Mutating a minibinder against 3-hydroxyanthranilate 3,4-dioxygenase

The surface covered by the binder lay on 3-hydroxyanthranilate 3,4-dioxygenase from Flavobacteriales. It was made largely of proline-rich loops, flanked by short stretches of helix. The binder was a helical miniprotein of 67 residues. All structures and binding effects described here came from calculation, with none measured in the laboratory.

Target sequence: MNKVLLKQWIQDHQLDLKPPVGNKVIVDNEDMLVMAVGGPNARLDYHYNETPEFFYQIKGDLHLHLQVNGVHKEVILGDEELFLLDARVPHLPQRSAGSIGLVIELKRNENQKDGLLWFCPKCNSKVYEEYFGLKDIEKDFHAVFNKFYNSEALRTCKNCGAVHPKP

Starting binder sequence: MRGYTAENITLKNAQELWEEYYEALLKYKDSPDGPEMRALLGMVQITSDKEEILKYFEELEKLVESQ

Modelled complex:
């Protein structure tokens, strides 16, 4: 167990906090993951986690988009503000250029899943969702992104017919 | 793509390109191409495959040049 001087750590790792990557692990143990995350980001997917997440803004703004019982909500964190996100709330962080935040997650056990979701840009209906376990999360994410974005049928909102943007 | 290949592109090169096209997105966000520009930038943030990254940047370049 070692303390970290956060200001110096950020200065030493500032290239890892710039897009396209934008994040880096500070502390990783059996129970918790502590990451620094820099903005901006252009992703449009919502994440789902079966454990809570802690957000703290070191500097700059985080616009945290949430889906709560089918209703879009937004939490805005500026400098030195914090927010504890409840488990199982789909969330999409939109970070300002030059922003740096901390994200703390609990390690998931084998019975818990992560998820990716997309919501319609016009009517906010759920367009697609997929859940997966802990093993090889990066490969699972990439496969889900390819499946979703390569299928106009999957990207088409069943409620209003709007088509989610494709790359 | 600016002379980059999957063999020679570095993280710093990708960061500079991503920033350039993000600034273009902000300039052209209300154009008919804005949503696709954003989706392409998002895909660069998801993949570690350098050939895919270059392909997405090539598409971004085409969209920006058509403005």
């Amino acid at each position: 167990m070692n303390k970290v001087l956060l200001k110096q750590w950020i200065q030493d790792h500032q290239l890892d906090l710039k897009p396209p990557v934008g994040n880096k692990v500070i502390v990783d143990n059996e129970d918790m993951l502590v990451m620094a995350v820099g903005g901006p980001n252009a992703r449009l997917d919502y994440h789902y986690n079966e454990t809570p997440e802690f957000f703290y803004q070191i500097k700059g703004d985080l616009h945290l988009h949430l889906q709560v019982n089918g209703v879009h909500k937004e939490v805005i964190l500026g400098d030195e503000e914090l927010f504890l996100l409840d488990a199982r709330v789909p969330h999409l962080p939109q970070r300002s250029a030059g922003s740096i935040g901390l994200v703390i997650e609990l390690k998931r056990n084998e019975n818990q899943k992560d998820g990716l979701l997309w919501f319609c840009p016009k009517c906010n209906s759920k367009v697609y969702e997929e859940y997966f376990g802990l093993k090889d999360i990066e490969k699972d994410f990439h496969a889900v992104f390819n499946k979703f974005y390569n299928s106009e049928a999957l990207r088409t909102c069943k409620n209003c017919g709007a088509v989610h943007p494709k790359p | 793509m600016r002379g980059y290949t999957a063999e020679n592109i570095t993280l710093k090169n990708a960061q500079e390109l991503w920033e350039e096209y993000y600034e273009a997105l902000l300039k052209y966000k209300d154009s008919p191409d804005g949503p696709e520009m954003r989706a392409l930038l998002g895909m660069v943030q998801i993949t570690s495959d350098k050939e895919e990254i270059l392909k997405y940047f090539e598409e971004l370049e085409k969209l920006v040049e058509s403005q």

In the starting model, the binder's first helix laid Q15, W18 and Y22 against the target around P20 and P40. Its second helix ran across the target's N41 to L44, F145, Y149 and P165 to P167, and its third offered E52 to the target's H142. Each candidate was compared with the working design, the best found up to that point, which alone was carried forward.

The first candidate combined Q15D and G42E and was predicted to be severely damaging. Binder Q15 had hydrogen bonded to the backbone of target L15 and rested on P20, while binder G42 had only grazed target A42 and R43. The mutant could not be placed reliably. Aspartate cannot donate a hydrogen bond as glutamine does, and glutamate needs far more room than glycine, so either may have been responsible.

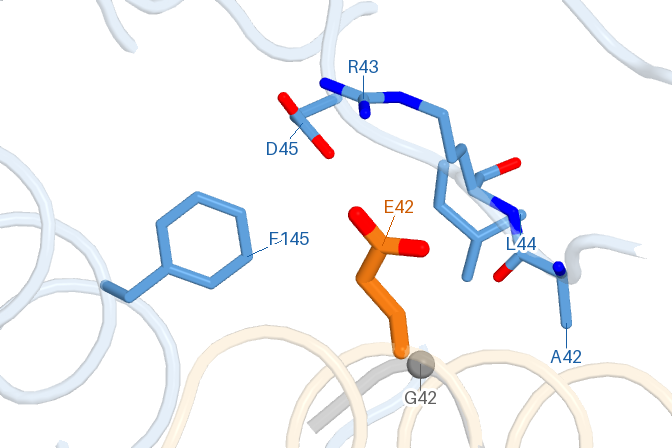
G42E near target A42, R43 and L44, with the old side chain in gray, the new one in orange and target residues in blue. Only one of the repeated predictions is pictured each time, with dashes for its possible hydrogen bonds; the text follows the consensus of the predictions, so the two can differ.

R38F with I46Y underperformed badly in silico. Binder R38 had hydrogen bonded to target Q94 and the N41 backbone while lying against A42 and L44, and binder I46 had packed against target R43 and F145. No dependable complex emerged. Phenylalanine cannot make arginine's hydrogen bonds and tyrosine may have been too bulky, but the effects were not separated.

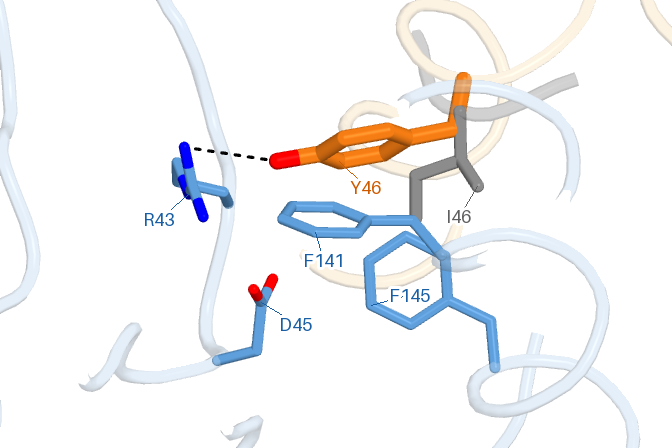
I46Y beside target R43, F141 and F145.

E36D was predicted to be tolerated, with essentially no change, and was not kept. The glutamate had scarcely reached target K166, whereas the aspartate hydrogen bonded to its backbone. Binder Q15 and Y56 gained packing, but Q45 lost its bond to the backbone of target P20. The gains and the loss may have cancelled.

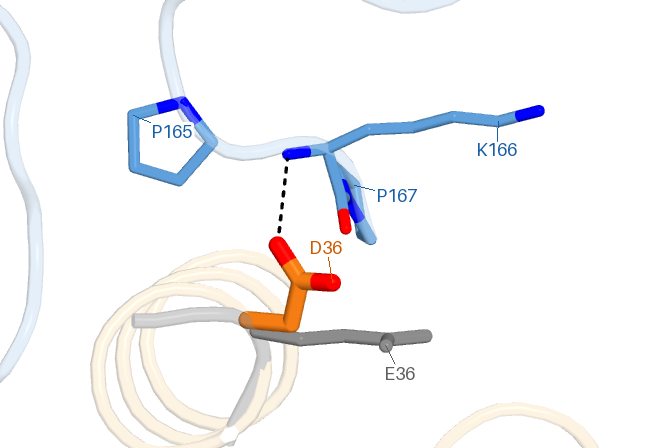
E36D beside target P165, K166 and P167.

Q45S was predicted to weaken binding. From the second helix, the glutamine had hydrogen bonded to the target backbone at P20 and A42 and packed against P20, N41 and R43. Serine kept the P20 bond but lost hold of N41 and A42, probably because it was too short to span the two loops.

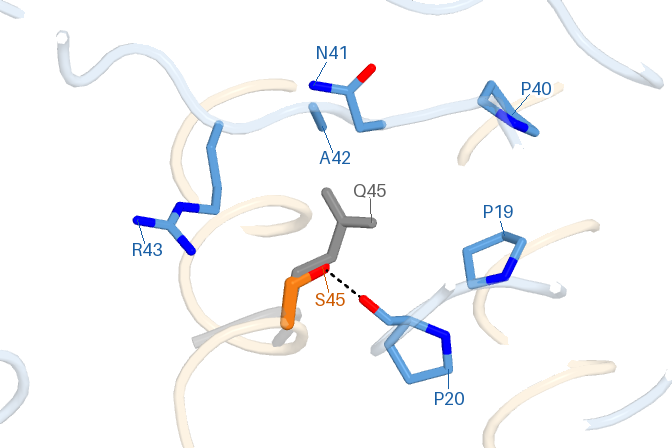
Q45S among target P20, N41, A42 and R43.

Pairing L11V with Q15D was predicted to weaken binding greatly. Binder L11 had made only glancing contact with target V21, and the mutant had no credible bound position. The recurrence of Q15D cast suspicion on placing a negative charge where an amide had met the backbone of target L15, although the valine could also have contributed.

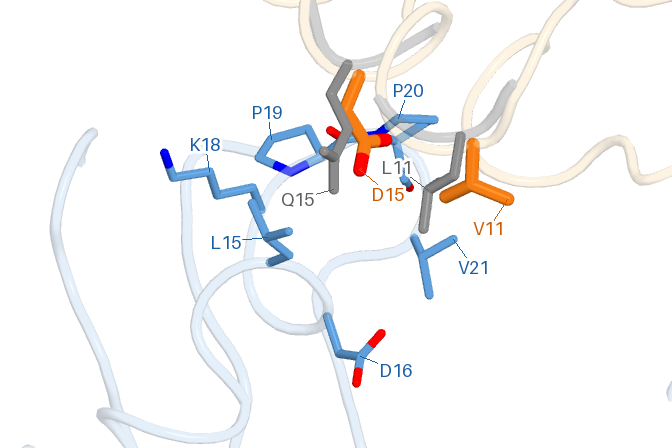
Q15D and L11V laid onto the earlier design's pose, near target L15, D16, P20 and V21.

Y22H underperformed the working design in silico. Histidine still lay on target P40, as the tyrosine had. Elsewhere, binder R38 gained a bond to the backbone of target A42, and binder Q45 lost contact with target R43. Aromatic rings stack well on proline, and the smaller, more polar histidine ring was plausibly a poorer cover.

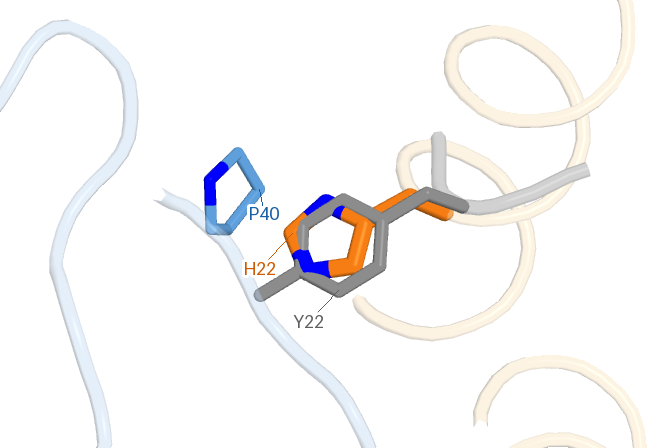
Y22H against target P40.

A14I together with Y22V was predicted to be highly damaging. Binder A14 had sat just within reach of target P20, and Y22 had covered P40, but the mutant's placement was uncertain. Valine removed the aromatic ring, and both new residues branch close to the backbone, which suits a helix less well than alanine does. Neither could be blamed alone.

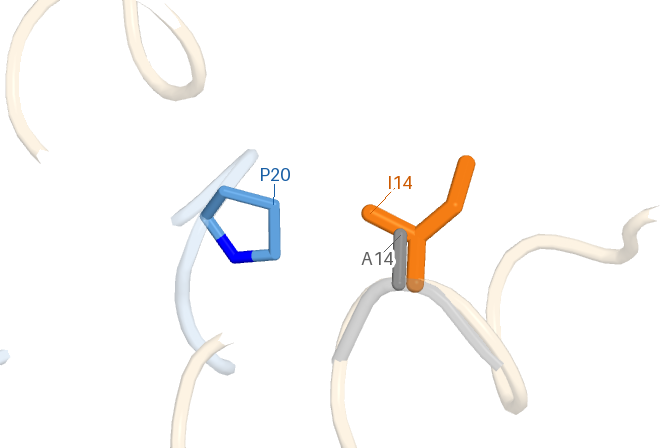
A14I next to target P20.

The candidate carrying Q45L and E52L fell far short of the working design in silico. Leucine could reproduce neither the bonds from binder Q45 to the target backbone nor the bond from binder E52 to target H142. No convincing complex was found, perhaps because those polar partners were left unsatisfied.

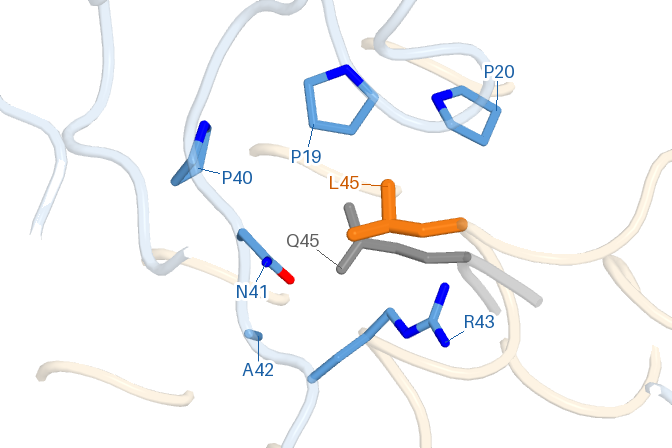
Q45L among target P20, N41, A42 and R43.

L40S was predicted to weaken binding sharply. Serine still touched target P167, as leucine had, but binder V44 and Q45 both lost their grip on target P20. New contacts from binder Q15 to target P19 and binder L41 to target A42 did not compensate. These distant changes suggested that the leucine's nonpolar bulk had helped to seat the second helix.

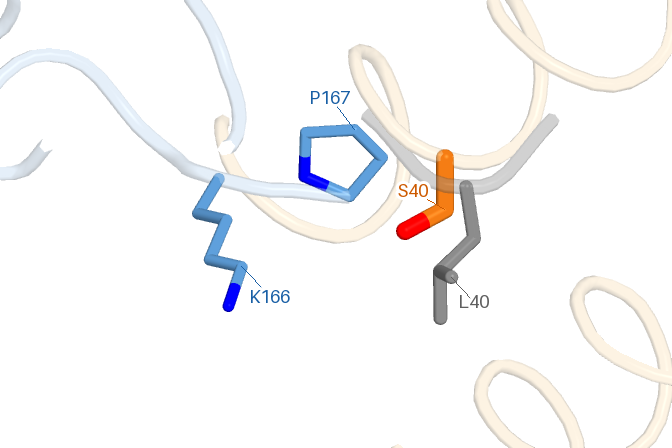
L40S beside target K166 and P167.

A14M with Q15N was predicted to strengthen binding, and this candidate became the working design. Methionine packed against target P20, which alanine had hardly reached. Asparagine gave up glutamine's packing on P20 but hydrogen bonded to the backbone of both target L15 and P19. Binder L11 also settled against target L15 and D16, and binder R38 bonded to the A42 backbone, while binder A39 left target P165 and Q45 lost its P20 bond. A flexible nonpolar chain on the proline and a short amide beside the backbone both made chemical sense, but the credit could not be divided.

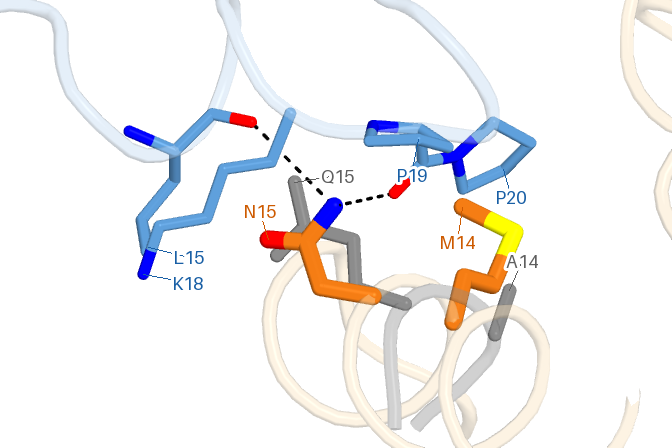
Q15N and A14M beside target L15, K18, P19 and P20.

L11N with N15M underperformed the new working design in silico. Asparagine at binder position 11 made no lasting contact where leucine had covered target L15 and D16. Methionine at position 15 packed against target L15, K18 and P20 but lost the backbone bonds. Binder M14 also left P20, and R38 and Q45 each lost some contact. The pair had apparently put polar and nonpolar groups where each was less useful.

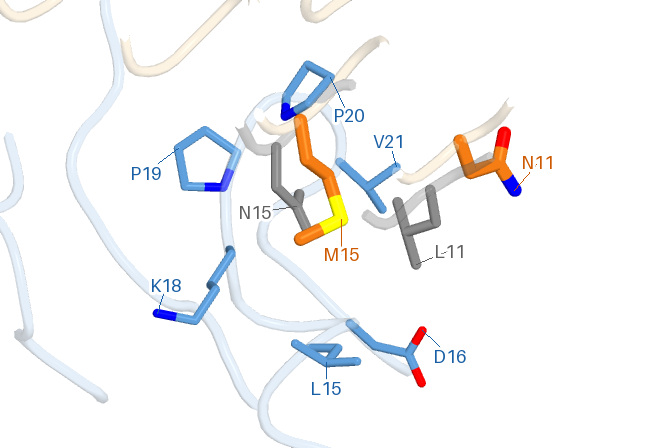
N15M and L11N near target L15, D16, K18 and P20.

Y22Q was predicted to be strongly damaging. Unlike tyrosine or histidine, glutamine failed to stay on target P40. Binder N15 also lost its bond to target L15, and binder R38 came away from target A42. This supported the inference that a ring on P40 steadied the surrounding interface.

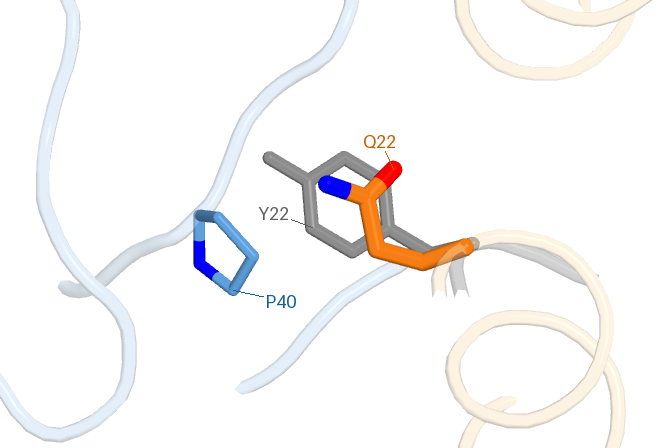
Y22Q near target P40.

Combining L40V and Q45I was predicted to weaken binding drastically, and the model could not settle on a complex. Valine shortened the side chain facing target P167, while isoleucine removed the amide that now bonded to the target backbone at P40 and A42. Both positions had already proved sensitive on their own.

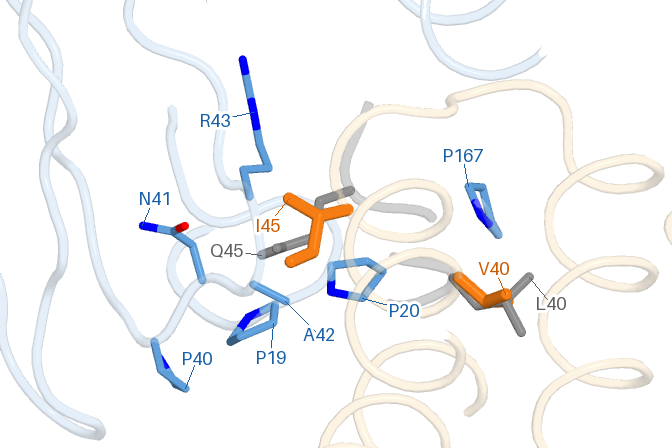
Q45I and L40V laid onto the earlier design's pose, near target P20, A42, R43 and P167.

R38I with Q45F underperformed by a wide margin in silico. Both original binder residues had hydrogen bonded to the backbone of target A42, and the arginine had also reached target Q94. Neither nonpolar replacement could do so, which may explain why no trustworthy arrangement was found.

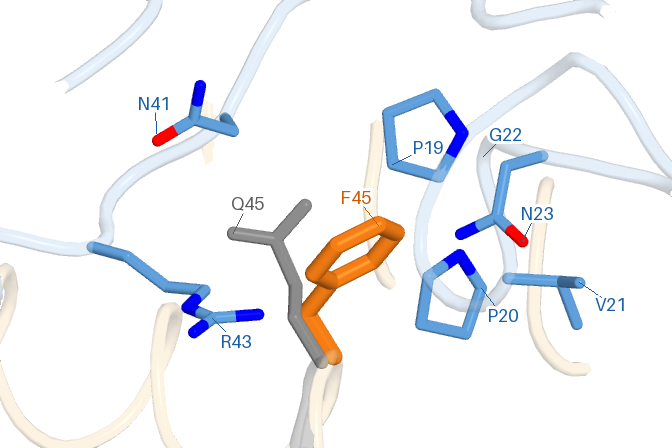
Q45F laid onto the earlier design's pose, near target P20, V21, N41 and R43.

For N15D with R38I, the predicted damage was again severe, and the binder's position was unresolved. Aspartate matches asparagine in shape but lacks the donor for the backbone of target L15 and P19. Isoleucine again removed the arginine's bonds to target A42 and Q94, so the charge at position 15 was not isolated as the cause.

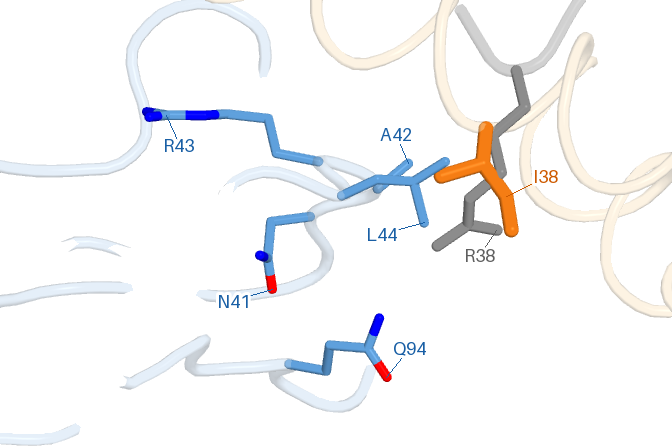
R38I beside target A42, L44 and Q94.

Q45Y was predicted to weaken binding profoundly. The glutamine's contacts between target P20 and the P40 to R43 loop gave way to no well-defined complex at all. Tyrosine can hydrogen bond, but its rigid ring was probably too large for the space. Read alongside serine, it suggested that both the size and the amide of glutamine mattered.

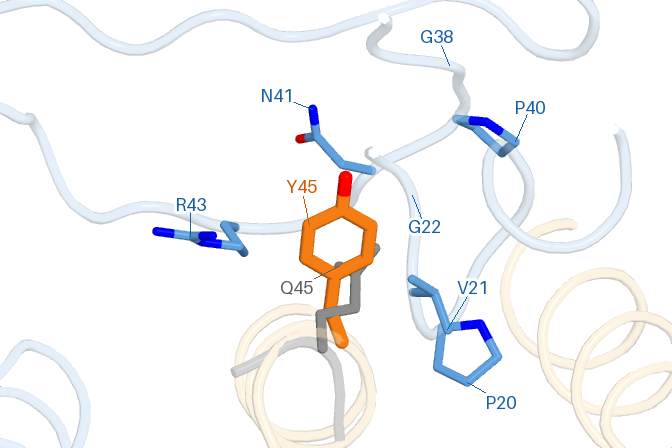
Q45Y among target P20, P40, N41 and R43.

E36R was predicted to be advantageous and was kept. Arginine packed against target P167, as glutamate had in the working design, and binder A39 gained contact with target K166. The contacts explained little of the improvement, and no salt bridge appeared to account for it.

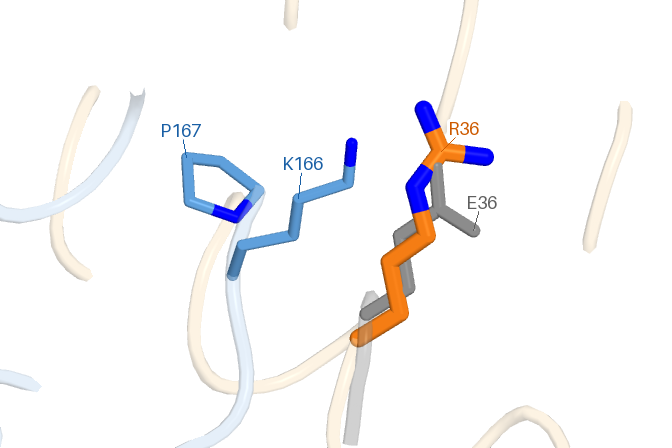
E36R beside target K166 and P167.

The best design overall thus carried A14M, Q15N and E36R. It far outperformed the starting design in silico, and its interface was modelled with confidence.

Final binder sequence: MRGYTAENITLKNMNELWEEYYEALLKYKDSPDGPRMRALLGMVQITSDKEEILKYFEELEKLVESQ

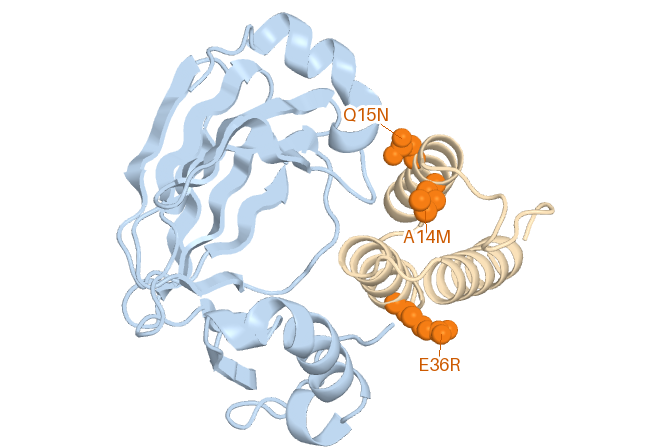
The final complex, with the target in pale blue, the binder in pale orange and the side chains that differ from the start as orange spheres.

The predictions favored a binder that covered this target's prolines with aromatic or aliphatic side chains. Single mutations supported tyrosine at binder position 22, over target P40, and leucine at position 40, over target P167. Methionine at position 14, on target P20, was favored together with asparagine at position 15. Binder W18, M43 and V44 also lay on prolines but were never varied.

Between these patches, the predictions favored hydrogen bond donors that reached the target backbone: glutamine at binder position 45, a neutral amide at 15 and arginine at 38, which also bonded to target Q94. The evidence for the latter two came only from paired mutations. Position 36 accepted either charge, with arginine preferred. The changes to avoid were smaller, more polar residues at 22 or 40 and a much shorter or bulkier one at 45. Aspartate at 15 and nonpolar residues at 38 or 45 were also suspect, since every candidate containing them was predicted to bind far more weakly.